# Mutating a minibinder against tRNA-specific adenosine deaminase

The target is a bacterial tRNA-specific adenosine deaminase.

Target sequence: MLTKYTEYLIHQEWMSCALELAKVAGDAGEVPVGAVIIDSTGKLLAQGENRKERDKDPTAHAEILALKTAATTLQNWHLNECTLYVTLEPCPMCAGAILQARVGQLVYGVDDTKTGAIRTVINIPDSAASNHGLQVIGGILESACREQLQAWFATRRRRVN

Starting binder: GATPKDVDEFAQDLAKKGYAEGIRLTRNGKPIGVVLIKDPTSEDAPAVVEVEKKGDEFEVKLYSAKTPEPIMVVTPENADEALRLVKKAVKQ

The two are predicted to dock like this:
């Protein structure tokens, strides 16, 4: 049985991987959000990064892309033994997708004060619309996740003449 | 200081006092505050603090890096009292 300390260190390590994917998205002109999915044996199953602008696809969030890849890789839409790590609290679209995929555990970095749909603006997983038990951990590497987003937005301000 | 209103505030207060990095979580629908202690002095020393609200009280569990069971369970009124207990346990 893993100790609590080891468990949280593992979460921090996988969130660091998600942060690197978020950086790739940020460098490409996207809001820097990254996601990874880990299977029941602790192996990396899927990766995703925000691609909304590059793909011209309003649904191309890091979580959606990671979920699609994981399901394709497993040849199964059930992800009930998987853990999804994402740097930013899922929006309503992604919260719904996570529930539809029967994800076992969601681990996220920083709360989304604008559209956070796990706990901050609305709590979709605990709502009447949910029929799936989702384990949730928020705040893993929260400061690093917040700083990455803040730095990115600070550099994206355009001059207006 | 002041008594925190919930586990998130309790955990944030612990983190702000310089011992640890604060983490907030919801686990099976129950909010639990978690604080990861930076650089535990040994595998037997406190490494994780979990805070859960039970009624009007806070239950604080200390865990080492060595075993999955808590090494101490206390009901401090606030982060200052919890931190004093953590410091005492680390010095052993």
């Amino acid at each position: 049985m893993l100790t609590k300390y080891t468990e949280y260190l593992i979460h921090q390590e996988w969130m660091s991987c998600a942060l690197e994917l978020a950086k790739v998205a940020g460098d490409a002109g996207e809001v820097p959000v990254g996601a990874v999915i880990i299977d029941s044996t602790g192996k990396l199953l899927a990766q995703g990064e925000n691609r909304k602008e590059r793909d011209k696809d309003p649904t191309a969030h890091a979580e959606i892309l990671a979920l699609k890849t994981a399901a394709t890789t497993l040849q199964n839409w059930h992800l009930n033994e998987c853990t999804l790590y994402v740097t930013l609290e899922p929006c309503p679209m992604c919260a719904g997708a996570i529930l539809q995929a029967r994800v076992g555990q969601l681990v996220y970095g920083v709360d989304d004060t604008k559209t956070g749909a796990i706990r901050t603006v609305i709590n979709i997983p605990d709502s009447a619309a949910s029929n799936h038990g989702l384990q949730v951990i928020g705040g893993i590497l929260e400061s690093a996740c917040r700083e990455q987003l803040q730095a990115w937005f600070a550099t994206r301000r355009r001059r207006v003449n | 200081g002041a008594t925190p209103k919930d586990v998130d505030e309790f955990a944030q207060d612990l983190a702000k006092k310089g011992y640890a990095e604060g983490i907030r979580l919801t686990r099976n629908g129950k909010p639990i505050g978690v604080v990861l202690i930076k650089d535990p002095t040994s595998e037997d020393a406190p490494a994780v603090v979990e805070v859960e609200k039970k009624g009007d009280e806070f239950e604080v569990k200390l865990y080492s890096a060595k075993t999955p069971e808590p090494i101490m369970v206390v009901t401090p009124e606030n982060a200052d009292e919890a931190l004093r207990l953590v410091k005492k346990a680390v010095k052993q």

Every structure here is computed, and every outcome rests on a prediction about the interface, not on a measured affinity.

## 1. Tyr63Asn

Tyr63, on the binder's fourth strand, rests against the target's Lys4. What happens when it becomes a small, polar asparagine?

The mutant is predicted to bind far worse, so the starting design remains the incumbent, the best design so far. No reliable binding pose emerges. The aromatic ring probably gives the lysine's hydrocarbon stem a broad surface that asparagine cannot supply.

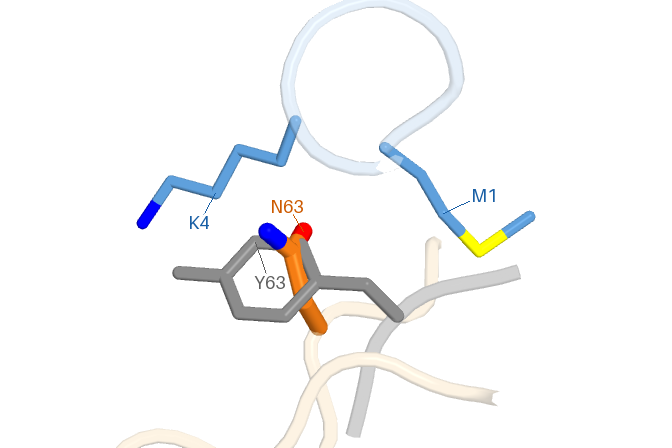
Tyr63Asn beside the target's Met1 and Lys4, with the old side chain gray, the new one orange and target residues blue. Here and below, any dashes link polar atoms that lie close in one sampled model; the text counts only contacts that most of the models share.

## 2. Glu50Asp

On the binder's third strand, Glu50 lies against the target's Lys4, forms a salt bridge with it and hydrogen bonds to the target's Tyr8. How does a shorter acid fare?

Much weaker binding is predicted. Asp50 keeps only the salt bridge, and the pose shifts, bringing binder Ile23 against target Tyr8 in place of binder Leu25. Charge alone seems insufficient here without glutamate's reach.

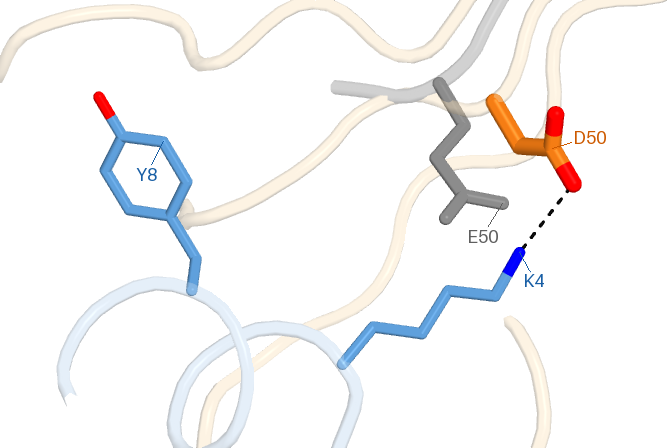
Glu50Asp with the target's Lys4 and Tyr8.

## 3. Tyr63Gln

What if the binder's Tyr63, the ring against the target's Lys4, becomes glutamine?

This mutant is predicted to bind worse than the incumbent, though the loss is smaller than with asparagine. Gln63 still touches the lysine, so its extra length may recover part of the packing that tyrosine provides.

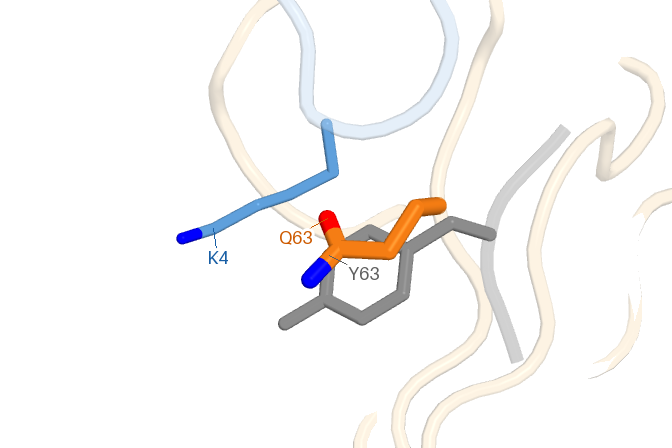
Tyr63Gln next to the target's Lys4.

## 4. Glu50Lys

The binder's Glu50 pairs with the target's Lys4 and hydrogen bonds to its Tyr8. What does reversing the charge do?

The design is predicted to bind more weakly. Lys50 finds no lasting partner, the pose moves, and binder Leu25 and Asn28 lose target Tyr8 and Gln135, respectively. A likely cause is that an attraction to the target's lysine has become a repulsion.

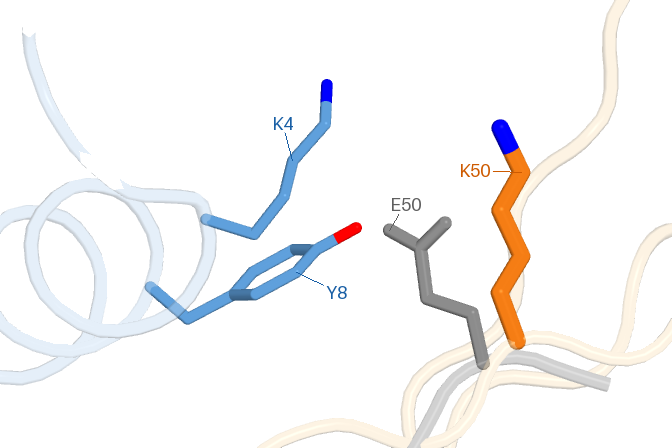
Glu50Lys with the target's Lys4 and Tyr8.

## 5. Ala65Leu

Ala65 sits in a binder loop, touching the target's Tyr5. How does a larger hydrophobic side chain compare?

It is predicted to bind about as well, and the incumbent stays. Leu65 contacts the same tyrosine, while binder Pro40 loses touch with it. The added bulk apparently offers no net advantage over a methyl group.

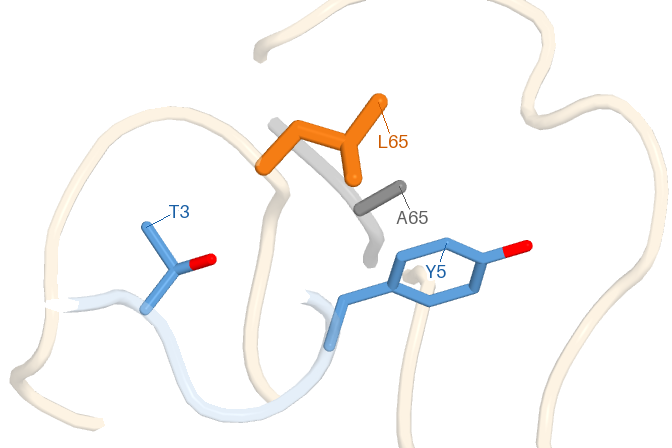
Ala65Leu near the target's Thr3 and Tyr5.

## 6. Arg24Val

Arg24, on the binder's first strand, forms salt bridges with the target's Asp111 and Glu142 but also lies near its positively charged Arg119. What follows from putting a neutral valine here?

Predicted binding is essentially unchanged, and the mutation is not kept. Val24 has no consistent contact with the target. Relief from the repulsion may offset the lost salt bridges, or those bridges may contribute little to begin with.

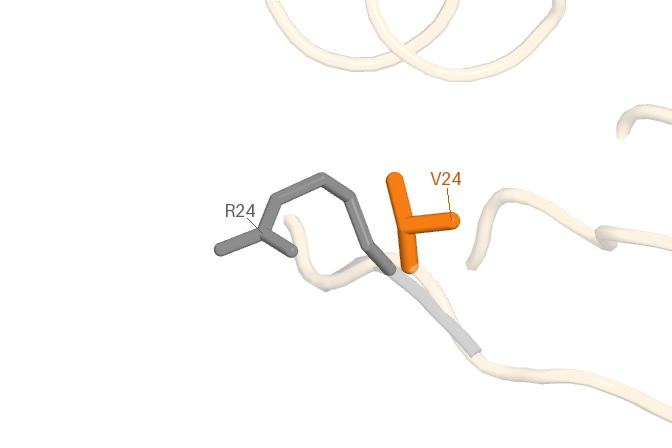
Arg24Val with the old binder overlaid on the new pose, and no target residue near enough to draw.

## 7. Leu36Gly

From the binder's second strand, Leu36 leans on the target's Tyr5. What is the effect of removing its side chain?

The mutant is predicted to bind worse. Gly36 makes no stable contact, and the target's Tyr5 trades binder Pro40, Ala47 and Ala65 for Ala45 and Pro46. These new neighbors seem a poor substitute, and glycine may also loosen the strand.

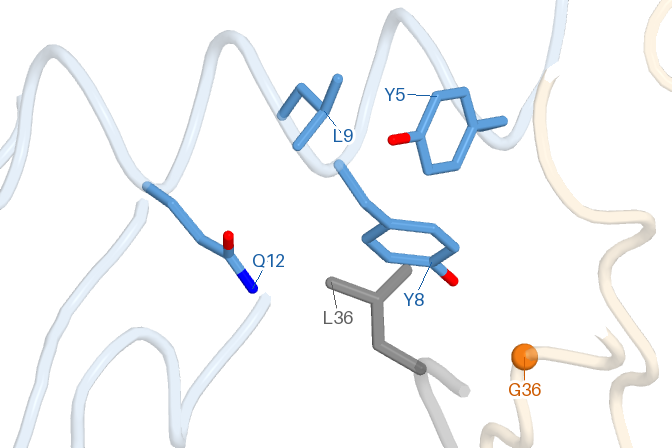
Leu36Gly among the target's Tyr5, Tyr8, Leu9 and Gln12.

## 8. Pro68Ser

Pro68, in a binder loop, touches the target's Met1. How does the design respond to a more flexible, polar serine?

It is predicted to bind about as tightly as the incumbent, which keeps its proline. Ser68 still meets the methionine, and binder Ala65 gains a backbone hydrogen bond to target Thr3. That bond does not appear to bring a net gain in this setting.

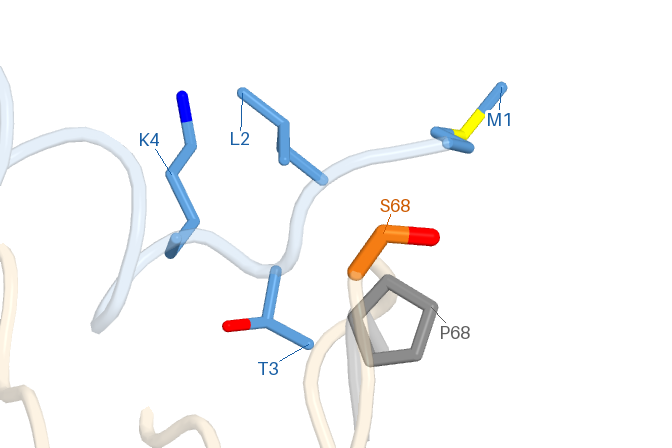
Pro68Ser alongside the target's Met1, Leu2, Thr3 and Lys4.

## 9. Tyr63Gly

What happens if glycine replaces the binder's Tyr63, which lies against the target's Lys4?

Binding is predicted to be far weaker, and the complex cannot be modelled with confidence. With asparagine and glutamine, this suggests that the position needs enough length to reach the lysine and does best with the ring. Tyrosine may also help hold the strand in shape.

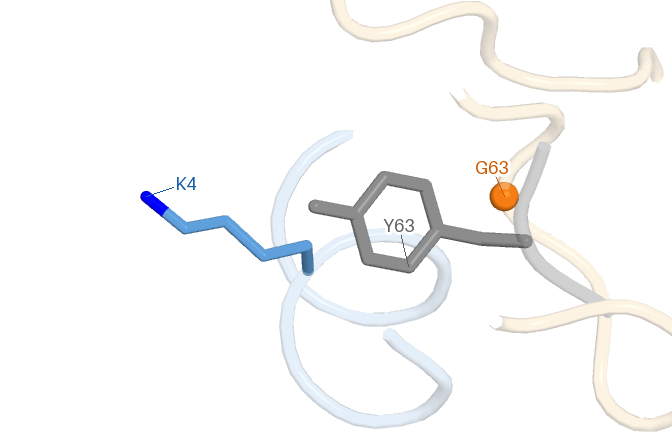
Tyr63Gly beside the target's Lys4.

## 10. Leu25Asp

Leu25, on the binder's first strand, makes nonpolar contact with the target's Tyr8 and Ile137. How does a charged aspartate fare in its place?

This mutant is predicted to bind better and becomes the incumbent, so Leu25Asp is carried forward. Asp25 stays against the isoleucine and hydrogen bonds to the tyrosine, while binder Glu50 gives up its own bond to that residue. Binder Glu21 gains hydrogen bonds to the backbone of target Glu142 and Ser143 and to the serine's side chain. Binder Asn28 and Pro40 lose target Gln135 and Tyr5, respectively.

Tyrosine offers a hydroxyl as well as a ring, and a carboxylate suits that hydroxyl. The gain may come from this pairing, from the new bonds at binder Glu21, or from both.

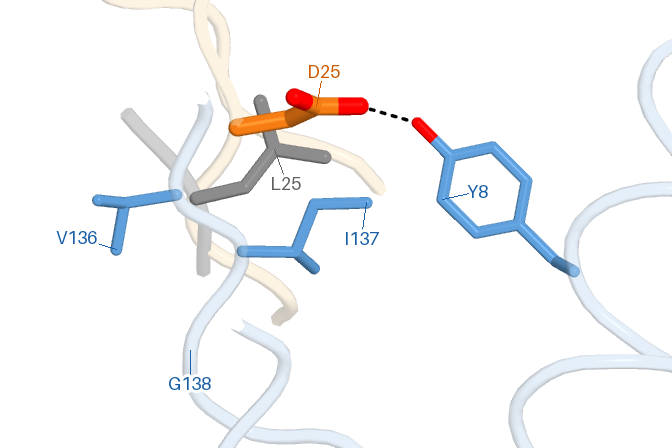
Leu25Asp with the target's Tyr8, Val136, Ile137 and Gly138.

## 11. Pro68Leu

In the new incumbent, binder Pro68 still touches the target's Met1. What does leucine do here?

The prediction is for little change in binding, and the mutation is set aside. Leu68 only grazes target Thr3. Binder Asp25 gains a salt bridge to target Lys4 and binder Leu36 gains contact with target Tyr5, but binder Val48 loses the target's Lys4 and Tyr8. These shifts may roughly cancel.

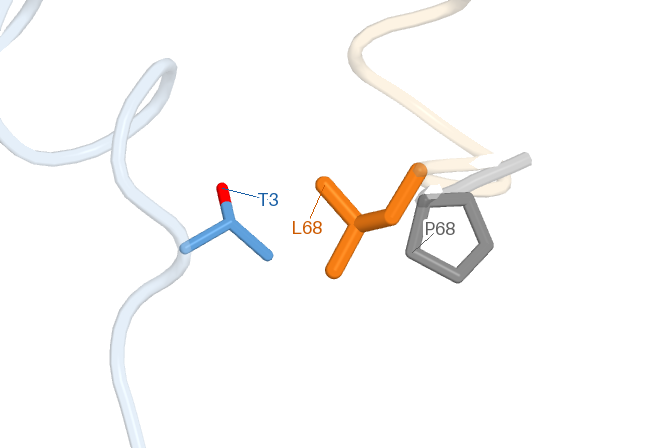
Pro68Leu near the target's Thr3, with the old binder overlaid on the new pose.

## 12. Val48Ala

Val48, on the binder's third strand, nestles among Lys4, Tyr5 and Tyr8 of the target's first helix. What comes of trimming it to alanine?

The design is predicted to bind much more weakly. Ala48 reaches only target Tyr5, and renewed contact between that ring and binder Pro40 does not compensate. Valine's branched side chain probably fills a space against the helix that alanine leaves open.

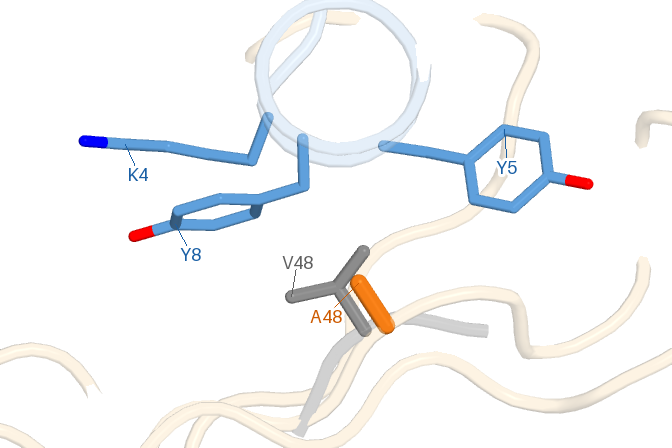
Val48Ala facing the target's Lys4, Tyr5 and Tyr8.

## 13. Pro68Ser

With Asp25 now in the binder, what happens when its Pro68, resting on the target's Met1, becomes serine?

The mutant is predicted to bind more tightly, making Leu25Asp/Pro68Ser the incumbent. Ser68 only brushes the target's Met1, Leu2 and Thr3. Farther away, binder Leu36 and Lys38 gain contact with target Tyr5, and that lysine hydrogen bonds to target Gln12.

The benefit therefore looks indirect, perhaps because a freer loop lets the binder settle against the helix. The same mutation makes no clear difference in the starting design, so its value seems to depend on Leu25Asp.

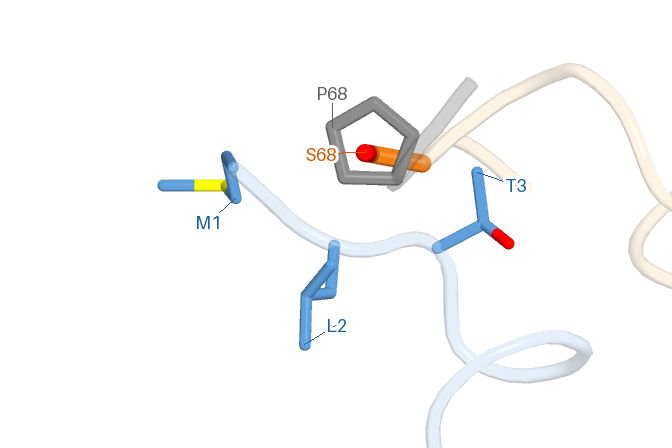
Pro68Ser with the target's Met1, Leu2 and Thr3.

## 14. Leu36Met

Binder Leu36 now contacts the target's Tyr5, Tyr8 and Gln12. How does the longer, unbranched methionine compare?

It is predicted to bind worse. Met36 keeps those neighbors and adds target Leu9, while binder Glu21 moves from target Ser143 to Leu141. Touching more residues need not mean fitting better: methionine may nudge the binder enough to disturb distant hydrogen bonds.

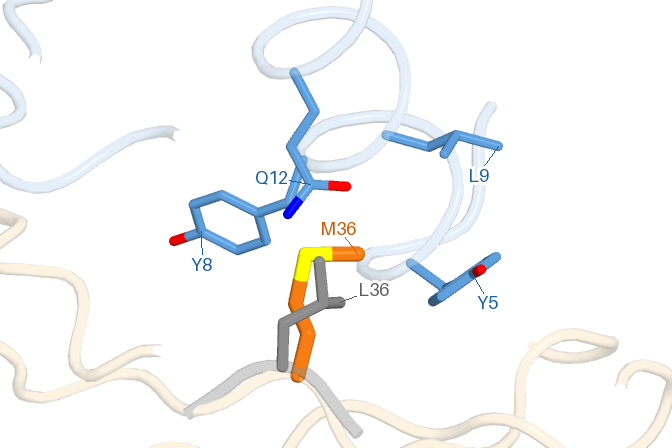
Leu36Met among the target's Tyr5, Tyr8, Leu9 and Gln12.

## 15. Thr67Ser

Thr67, in a binder loop, has only glancing contact with the target's Thr3. What results when serine removes its methyl group?

Weaker binding is predicted. Ser67 has no persistent target contact, binder Lys38 loses target Tyr5 and Gln12, and binder Val48 loses target Tyr8. The threonine's own contact hardly explains this, so it may act by shaping the loop.

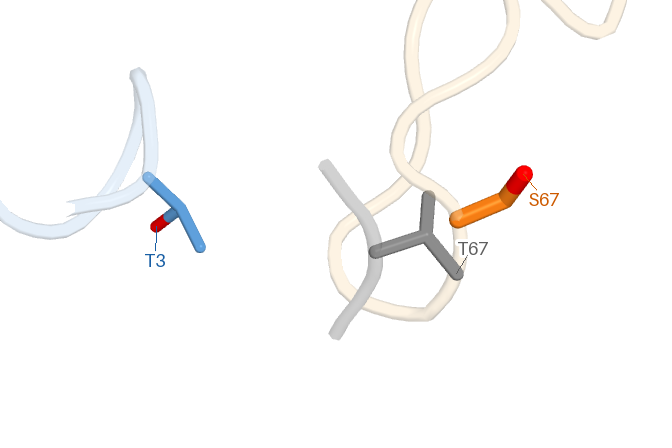
Thr67Ser near the target's Thr3.

## 16. Ala65Phe

Binder Ala65 touches the target's Tyr5 and makes a backbone hydrogen bond to its Thr3. What does an aromatic ring do at this loop position?

The mutant is predicted to bind worse than the incumbent. Phe65 preserves both interactions, but binder Leu36 and Lys38 lose target Tyr5, and the lysine's bond to target Gln12 disappears. Leucine is tolerated here in the starting design, so the cause may be the larger, rigid ring or the incumbent's altered packing around the tyrosine.

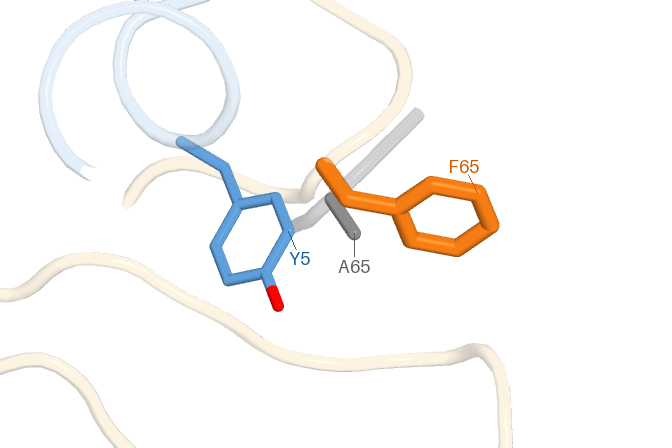
Ala65Phe beside the target's Tyr5.

## 17. Ile23Val

Ile23, on the binder's first strand, contacts both Tyr8 and Ile140 of the target. How does valine, one carbon smaller, fare?

This design is predicted to bind far more weakly. Val23 keeps both partners, and binder Glu21 and Ala47 gain contact with target Leu141 and Tyr5, respectively. However, binder Leu36 and Lys38 lose that tyrosine, and the lysine no longer bonds to target Gln12. Isoleucine may set how the binder sits on the helix, though the contacts do not fully explain so large a loss.

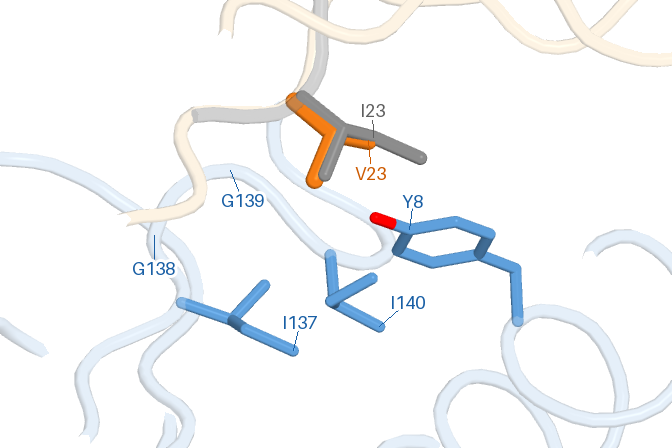
Ile23Val with the target's Tyr8, Ile137, Gly138, Gly139 and Ile140.

## The final design and what the target favors

The best design overall is Leu25Asp/Pro68Ser. It is predicted to bind far better than the starting binder, and its interface is modelled with confidence.

Final binder: GATPKDVDEFAQDLAKKGYAEGIRDTRNGKPIGVVLIKDPTSEDAPAVVEVEKKGDEFEVKLYSAKTSEPIMVVTPENADEALRLVKKAVKQ

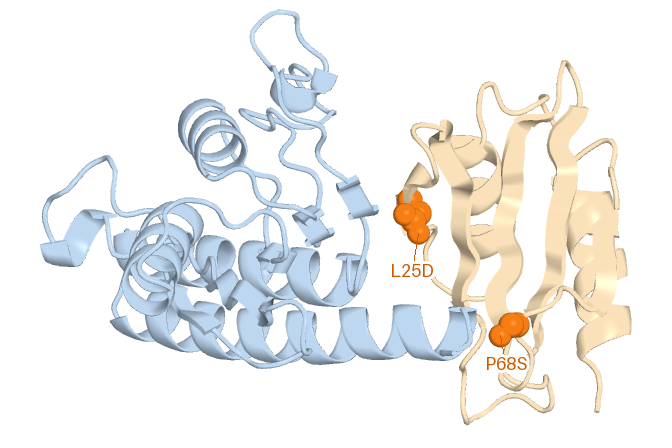
The final complex, with the target pale blue, the binder pale orange and the side chains changed by Leu25Asp/Pro68Ser as orange spheres.

The predictions favor a binder that fits closely around Lys4, Tyr5 and Tyr8 on the target's first helix. On the binder, that means branched hydrophobic residues of a particular size at Ile23, Leu36 and Val48, with an aromatic ring at Tyr63 and a long acid at Glu50 to hold the target's lysine. A short acid at binder position 25 is favored over leucine and hydrogen bonds to target Tyr8.

Around this core, binder Lys38 reaches target Gln12, and binder Glu21 bonds to target Glu142 and Ser143, though neither position is tested by mutation. Binder Arg24 pairs backbone to backbone with target Gly138, while its salt bridges appear dispensable in the starting design. In the binder loop facing the target's N-terminus, the predictions favor keeping Ala65 and Thr67, with serine at 68 once Asp25 is present.

They disfavor shrinking binder positions 23, 36, 48, 50, 63 or 67, reversing the charge at 50, and introducing methionine at 36 or phenylalanine at 65.